Biochemist: The target is a Mycobacterium oxidoreductase, possibly just one domain of it: MIQEVVLTDDRREVAGMLAAKYGNLLTANEILQSPTLLIGTVEQIARQLRANRERYGFTHYTIPQPHVAAFAPVITVLGDLN

The starting nanobody, numbered sequentially like the target, is: QVQLQESGGGLVQPGGSLRLSCAASGSNSSIYAMGWYRQTPGNQRELVATIYSNGNTNYADSLKGRFTISRENAENTVYLQMNSLKPEDTAIYYCKYAYIDRYGLAIDYWGQGTQVTVSS

The two are predicted to dock like this:
């Protein structure tokens, strides 16, 4: 299950904001390494999803409703709207 | 819409100090980042320091120890204390305010920039 999708040109700054949101339970580095936190440009997120498929075998994703519209361009880059 | 008002730049001799300030108005996000970037002609903006809504800070490695970012909790004002200034610190310093909207888009606002000049 995908927990967050954040479109940004500055992955590390956003990771710091999410660390604040999560009450510092995760560091910015841990957030950037999480397979369920999709942070970056459309291209970076698409690359992460391809890598997660290869590493973990993930083939289906549940996207939280608030993020569905922001996620649409990622689907286009992946070339698969299944 | 967030508006940023920067102040505190100017001309200073090597070894001197300056304190930059940036006040953000029109913001209502509880999760945000504020910070300072700097830019010299012909180069990309580079991070100087960031402070997050929970008080966490991040500094460019080369500037740690000389520059300190701080925040006034109630007023969305951040300060950059710059000590032991060197000629290579000469740049335009920009304030940045960033937050994540309810749809997952990171939104950035930039100040107009304030010139810091360190001349021997």
């Amino acid at each position: 299950m995908i927990q967050e999708v954040v479109l940004t040109d500055d992955r590390r700054e956003v990771a710091g904001m999410l660390a604040a949101k999560y009450g510092n339970l995760l560091t910015a580095n841990e957030i950037l390494q999480s397979p369920t936190l999709l942070i970056g440009t459309v291209e970076q997120i698409a690359r992460q999803l391809r890598a997660n498929r290869e590493r973990y075998g993930f083939t289906h994703y549940t996207i939280p409703q608030p993020h569905v519209a922001a996620f649409a361009p990622v689907i286009t880059v992946l070339g698969d709207l299944n | 819409q967030v508006q940023l008002q920067e102040s505190g730049g100017g001309l200073v001799q090597p070894g001197g100090s300056l304190r930059l300030s940036c006040a953000a108005s029109g913001s209502n996000s509880s999760i945000y980042a504020m910070g300072w970037y700097r830019q010299t002609p012909g180069n990309q903006r580079e991070l100087v320091a960031t402070i997050y809504s929970n008080g966490n800070t991040n500094y460019a490695d080369s500037l740690k120890g000389r520059f300190t970012i701080s925040r006034e909790n109630a007023e969305n004002t951040v300060y950059l204390q710059m000590n032991s200034l060197k000629p290579e610190d000469t740049a335009i310093y920009y304030c940045k305010y960033a937050y994540i909207d309810r749809y997952g888009l990171a939104i950035d606002y930039w100040g107009q920039g304030t010139q810091v000049t360190v001349s021997s």

Structural biologist: All structures and binding effects here are computed, and none has been checked by experiment.

Biochemist: What happens with leucine in place of the nanobody's Asn56, phenylalanine in place of Ile100 and methionine in place of Gly104?

Structural biologist: Predicted affinity is far lower. Originally, Asn56 in CDR2 hydrogen-bonds to target Asn24, while in CDR3 Ile100 rests against target Val6, Met17 and Leu18, and Gly104 pairs backbones with target Leu7. The variant has no reliable pose, so the cause is unclear.

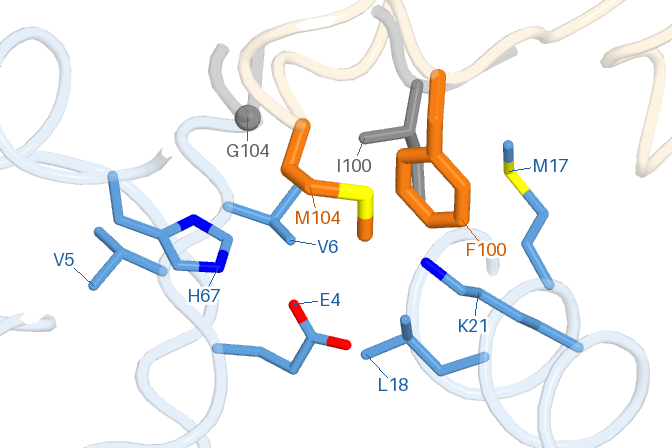
Phe100 and Met104 near target Val6, Met17 and Leu18, with old side chains gray, new ones orange and target residues blue. Here and below, any dashes link polar atoms that lie close in one sampled model; the text follows the consensus of the predictions, so the two can differ.

Biochemist: And arginine in place of Lys96, phenylalanine in place of Tyr103 and asparagine in place of Ala106, all in CDR3?

Structural biologist: That is inferior by the score. Lys96 forms salt bridges with target Asp10 and Glu13; arginine keeps only the latter. Asn106 hydrogen-bonds to target Thr8 but loses alanine's backbone bond to Leu7, and framework Tyr37 lets go of target Glu13. Phe103, like tyrosine, only grazes the target. The lost bonds may outweigh the gain.

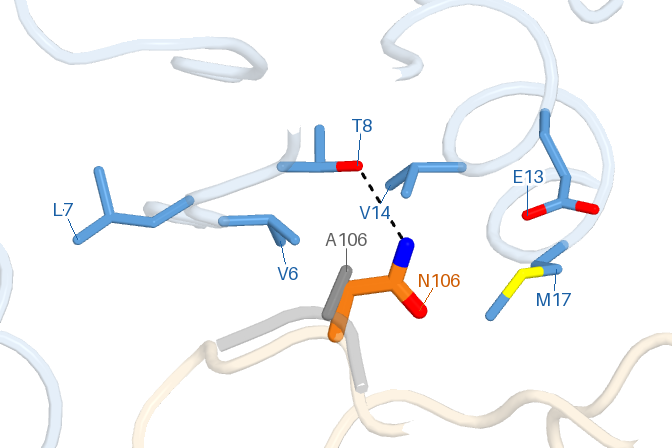
Asparagine in place of Ala106, near target Leu7, Thr8 and Val14.

Biochemist: What about leucine in place of Ile31 and valine in place of Tyr32 in CDR1, with glutamine in place of Gly104?

Structural biologist: The prediction is about level, so the starting design remains the parent. Gln104 keeps the backbone pairing and adds hydrogen bonds to target Glu4, Val5 and His67. However, Leu31 holds target Lys21 but loses Met17, Ile100 loses target Leu18, and Tyr37's bond goes. Position 32 stays peripheral. Gains and losses perhaps cancel.

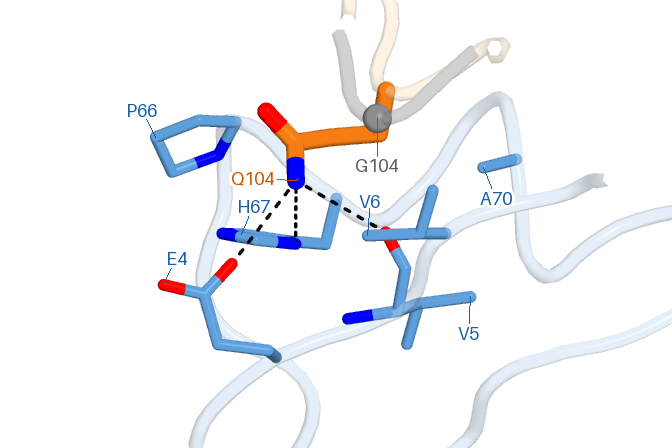
Glutamine in place of Gly104, near target Glu4, Val5 and His67.

Biochemist: Next, serine in place of Ile31, alanine in place of Tyr52 and glutamate in place of Ser53?

Structural biologist: This comes out far behind in the prediction, with no dependable pose. The parent's Ile31 and CDR2 Tyr52 both cover helical Met17 of the target, while Ser53 only brushes its Ala20. Shrinking the first two plausibly strips away hydrophobic packing.

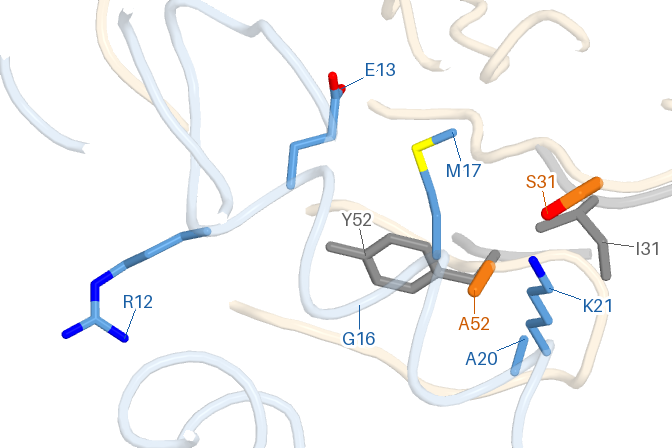
Ala52 and Ser31 near target Gly16, Met17 and Lys21.

Biochemist: Histidine in place of Asn56, with tryptophan in place of both Leu105 and Ala106?

Structural biologist: A much weaker binder is expected. The parent's Leu105 and Ala106 lie along target Leu7 and Thr8, where two bulky rings might not fit. Without a trustworthy pose, that remains a guess.

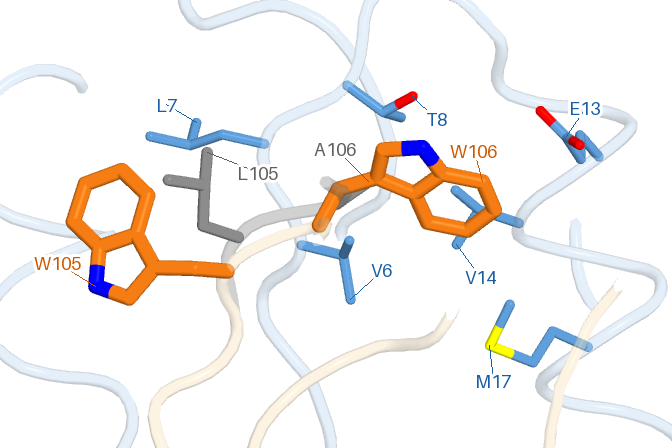
Trp105 and Trp106 near target Val6, Leu7 and Thr8.

Biochemist: How about asparagine in place of Tyr52 and lysine in place of Asp108?

Structural biologist: It is greatly inferior by the score and cannot be placed reliably. The parent's Asp108, in CDR3, sits near the likewise negative target Glu13, so lysine looks reasonable. Losing the ring against target Gly16 and Met17 may matter more.

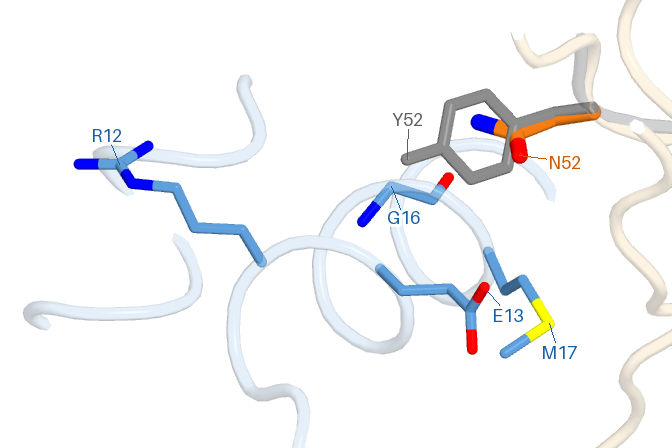
Asparagine in place of Tyr52, near target Gly16 and Met17.

Biochemist: And tyrosine in place of both Arg102 and Leu105 in CDR3?

Structural biologist: Predicted affinity is higher, and this becomes the parent. Arg102 hardly reaches target Pro66, whereas Tyr102 packs against it; aromatic rings often suit proline. Tyr105 keeps target Leu7 and adds Ala70. Either could explain the gain, which comes despite losing Tyr37's hydrogen bond.

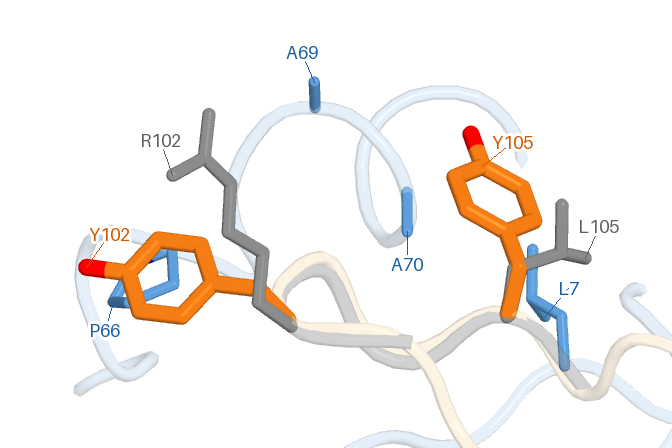
Tyr102 and Tyr105 near target Leu7, Pro66 and Ala70.

Biochemist: Now valine in place of Ile31, threonine in place of Asn58 and valine in place of Ala106?

Structural biologist: This comes out ahead in the prediction and is carried forward. Val31 retains target Met17 and Lys21, and position 58 in CDR2 has no steady contact either way. Val106 trades alanine's backbone bond and packing for several glancing contacts, and binder Ala33 loses target Glu13. These contacts don't explain the improvement.

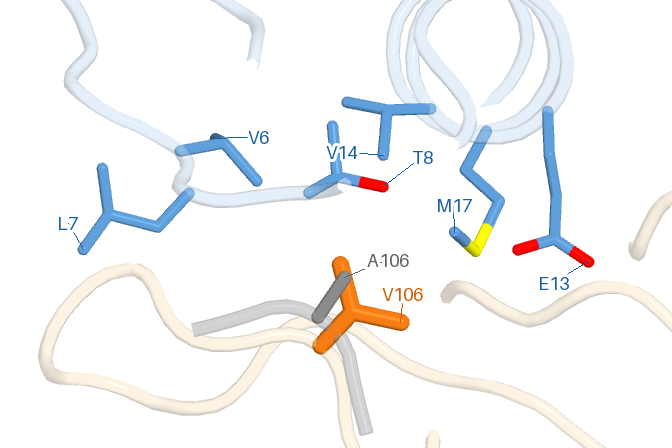
Valine in place of Ala106, near target Leu7, Thr8 and Val14.

Biochemist: What of threonine in place of Val31, arginine in place of Gly104 and leucine in place of Tyr105?

Structural biologist: The variant is far inferior by the score. Arg104 gains a salt bridge with target Glu4 and extra packing, but brings its positive charge near target Lys21. Thr31 loses that lysine, and Leu105 loses target Ala70. Repulsion and lost packing could both contribute.

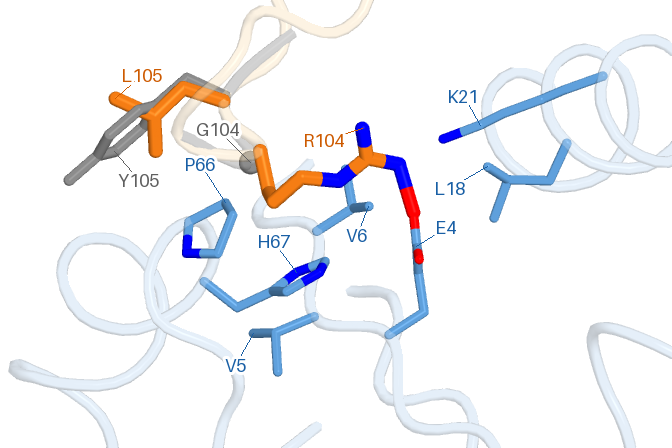
Arg104 and Leu105 near target Glu4, Val6, Lys21 and His67.

Biochemist: Aspartate in place of Tyr52, lysine in place of Asn54 and tryptophan in place of Tyr103?

Structural biologist: Predicted affinity is much lower, and no convincing pose emerges. The parent's Tyr52 now also touches target Glu13, which aspartate could repel. Its Asn54, in CDR2, contacts target Ala20 and hydrogen-bonds to Asn24, and its Tyr103 meets target Pro66; those contacts are at risk too.

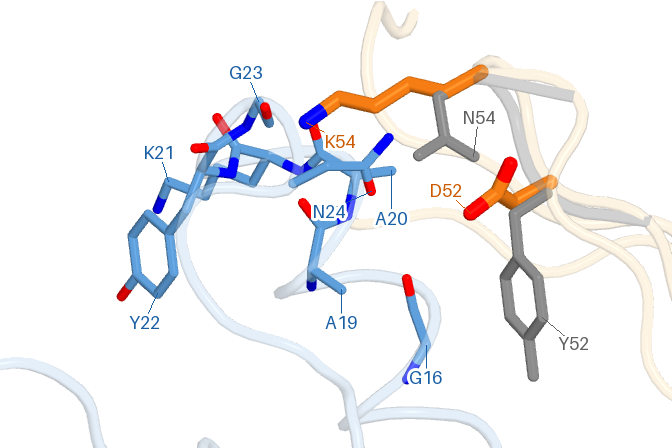
Asp52 and Lys54, overlaid on the parent's pose, near target Gly16, Ala20 and Asn24.

Biochemist: Suppose we have serine in place of both Asn54 and Asp108, and histidine in place of Tyr99?

Structural biologist: The score is essentially unchanged, and the parent stays. Ser54 keeps target Ala20 but loses the Asn24 bond, while Ser108 removes the like charge near target Glu13. Position 99 in CDR3 still just skims target Met17. The effects may be small or offsetting.

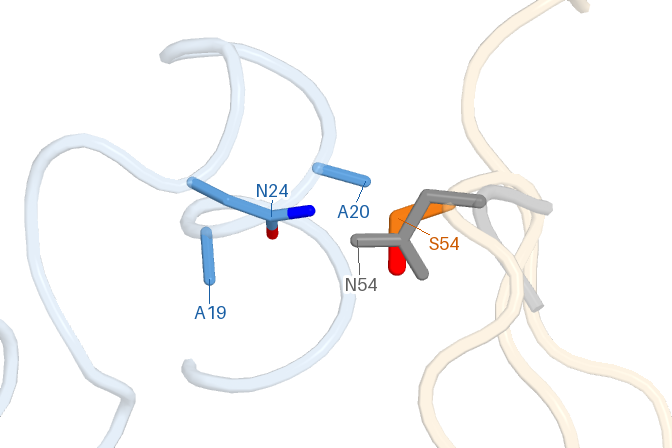
Serine in place of Asn54, near target Ala20 and Asn24.

Biochemist: And isoleucine in place of Asn28, tryptophan in place of Tyr52 and serine in place of Asp108?

Structural biologist: This is expected to be a stronger binder and becomes the parent. Trp52 keeps the packing on target Glu13, Gly16 and Met17, and adds a hydrogen bond to Glu13's backbone, presumably through its ring NH. Neither Ile28, in CDR1, nor Ser108 makes steady contact, and Asn56 loses its bond to target Asn24. Tryptophan is the likeliest contributor, though relieved repulsion may help.

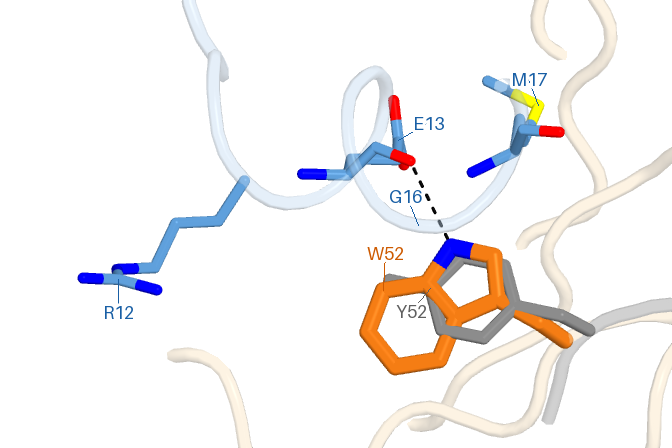
Tryptophan in place of Tyr52, near target Glu13, Gly16 and Met17.

Biochemist: Then threonine in place of Asn56, leucine in place of Tyr99 and valine in place of Gly104?

Structural biologist: It falls far behind in the prediction, without a credible pose. The parent's Asn56 and Tyr99 make only faint contact, so I suspect Val104. Glutamine and arginine preserve the backbone pairing with target Leu7, but valine's branch next to the backbone might disturb it.

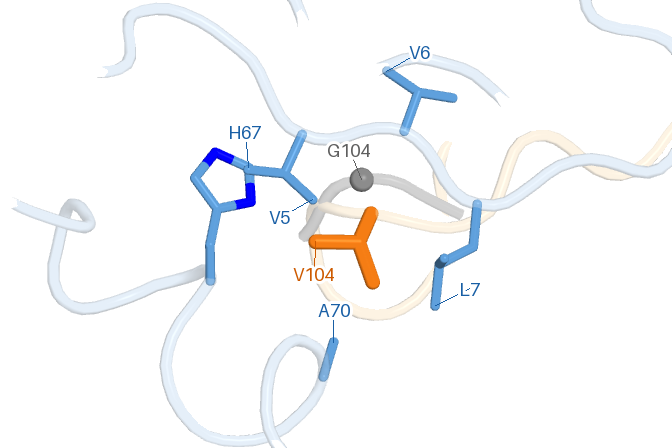
Valine in place of Gly104, near target Val5, Leu7 and His67.

Biochemist: Valine in place of Tyr102, tyrosine in place of Gly104 and tryptophan in place of Val106?

Structural biologist: Expect a far weaker binder; the pose is again uncertain. This removes a ring from target Pro66 and adds bulk beside the target's Val5 to Leu7 strand, either of which might be costly.

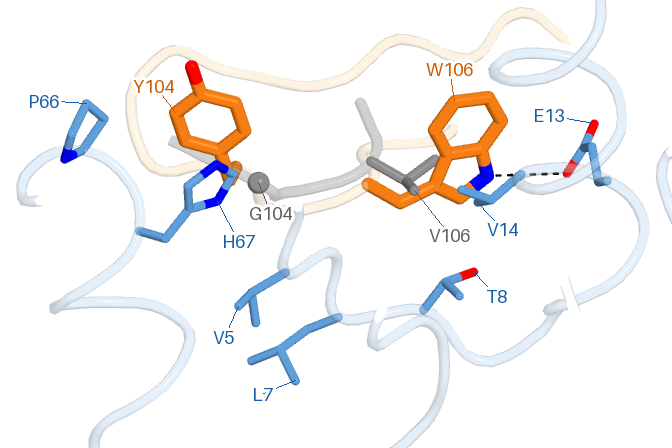
Tyr104 and Trp106 near target Val5, Leu7 and Thr8.

Biochemist: What about serine in place of Asn56, glycine in place of Ala98 and glutamine in place of Tyr99?

Structural biologist: Predicted affinity is about the same, so the parent is kept. Ser56 drifts from target Asn24, CDR3 positions 98 and 99 still only graze target Met17, and binder Ala33 regains target Glu13. These marginal positions probably contribute little.

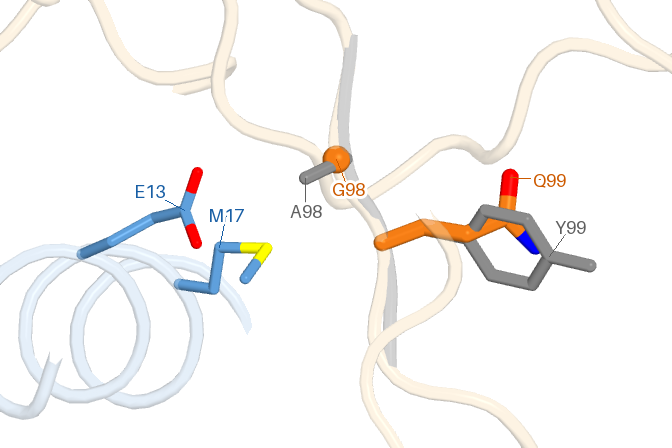
Gly98 and Gln99 near target Glu13 and Met17.

Biochemist: And tyrosine in place of Asn54, serine in place of Ile100 and aspartate in place of Tyr105?

Structural biologist: That is markedly inferior by the score, with no reliable pose. The parent's Ile100 and Tyr105 cover nonpolar target residues, including Leu18 and Leu7, which small polar groups probably serve poorly. Tyr54 might also crowd target Ala20.

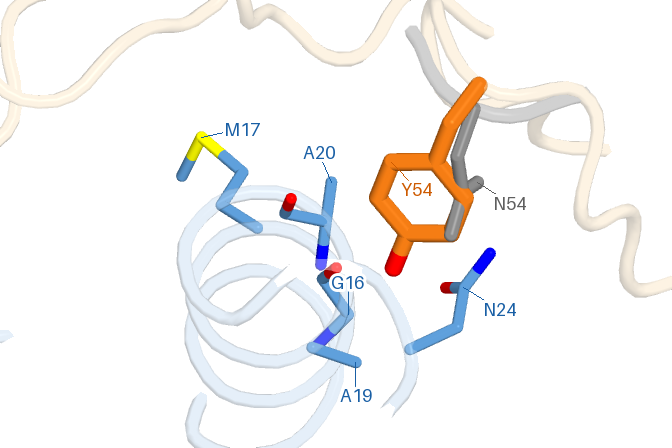
Tyrosine in place of Asn54, overlaid on the parent's pose, near target Ala20 and Asn24.

Biochemist: Which design is best overall?

Structural biologist: The one carrying Ile28, Val31, Trp52, Thr58, Tyr102, Tyr105, Val106 and Ser108. Its predicted affinity is far higher than the starting design's, and its interface is confidently modeled: QVQLQESGGGLVQPGGSLRLSCAASGSISSVYAMGWYRQTPGNQRELVATIWSNGNTTYADSLKGRFTISRENAENTVYLQMNSLKPEDTAIYYCKYAYIDYYGYVISYWGQGTQVTVSS

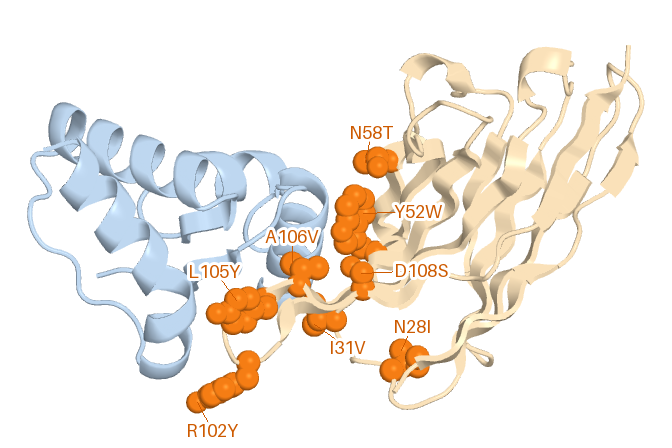
The final complex, with the target pale blue, the binder pale orange and side chains that differ from the start as orange spheres.

Biochemist: So what does this target want?

Structural biologist: The predictions favor nonpolar cover around target Met17, from binder Val31, Ala33, Ile100 and a large aromatic at 52, with tryptophan in the best design. They also favor tyrosines at 102 and 103 against target Pro66, and at 105 against target Leu7 and Ala70. The polar anchors are Gly104 pairing backbones with target Leu7, Lys96 bridging to target Glu13, and the seemingly less essential Asn54 bonding to target Asn24.

They disfavor variants with small or polar residues at 52 or 100, tryptophan at 106, or hydrophobic or positive side chains at 104. Since substitutions always come in groups, each of these preferences is an inference.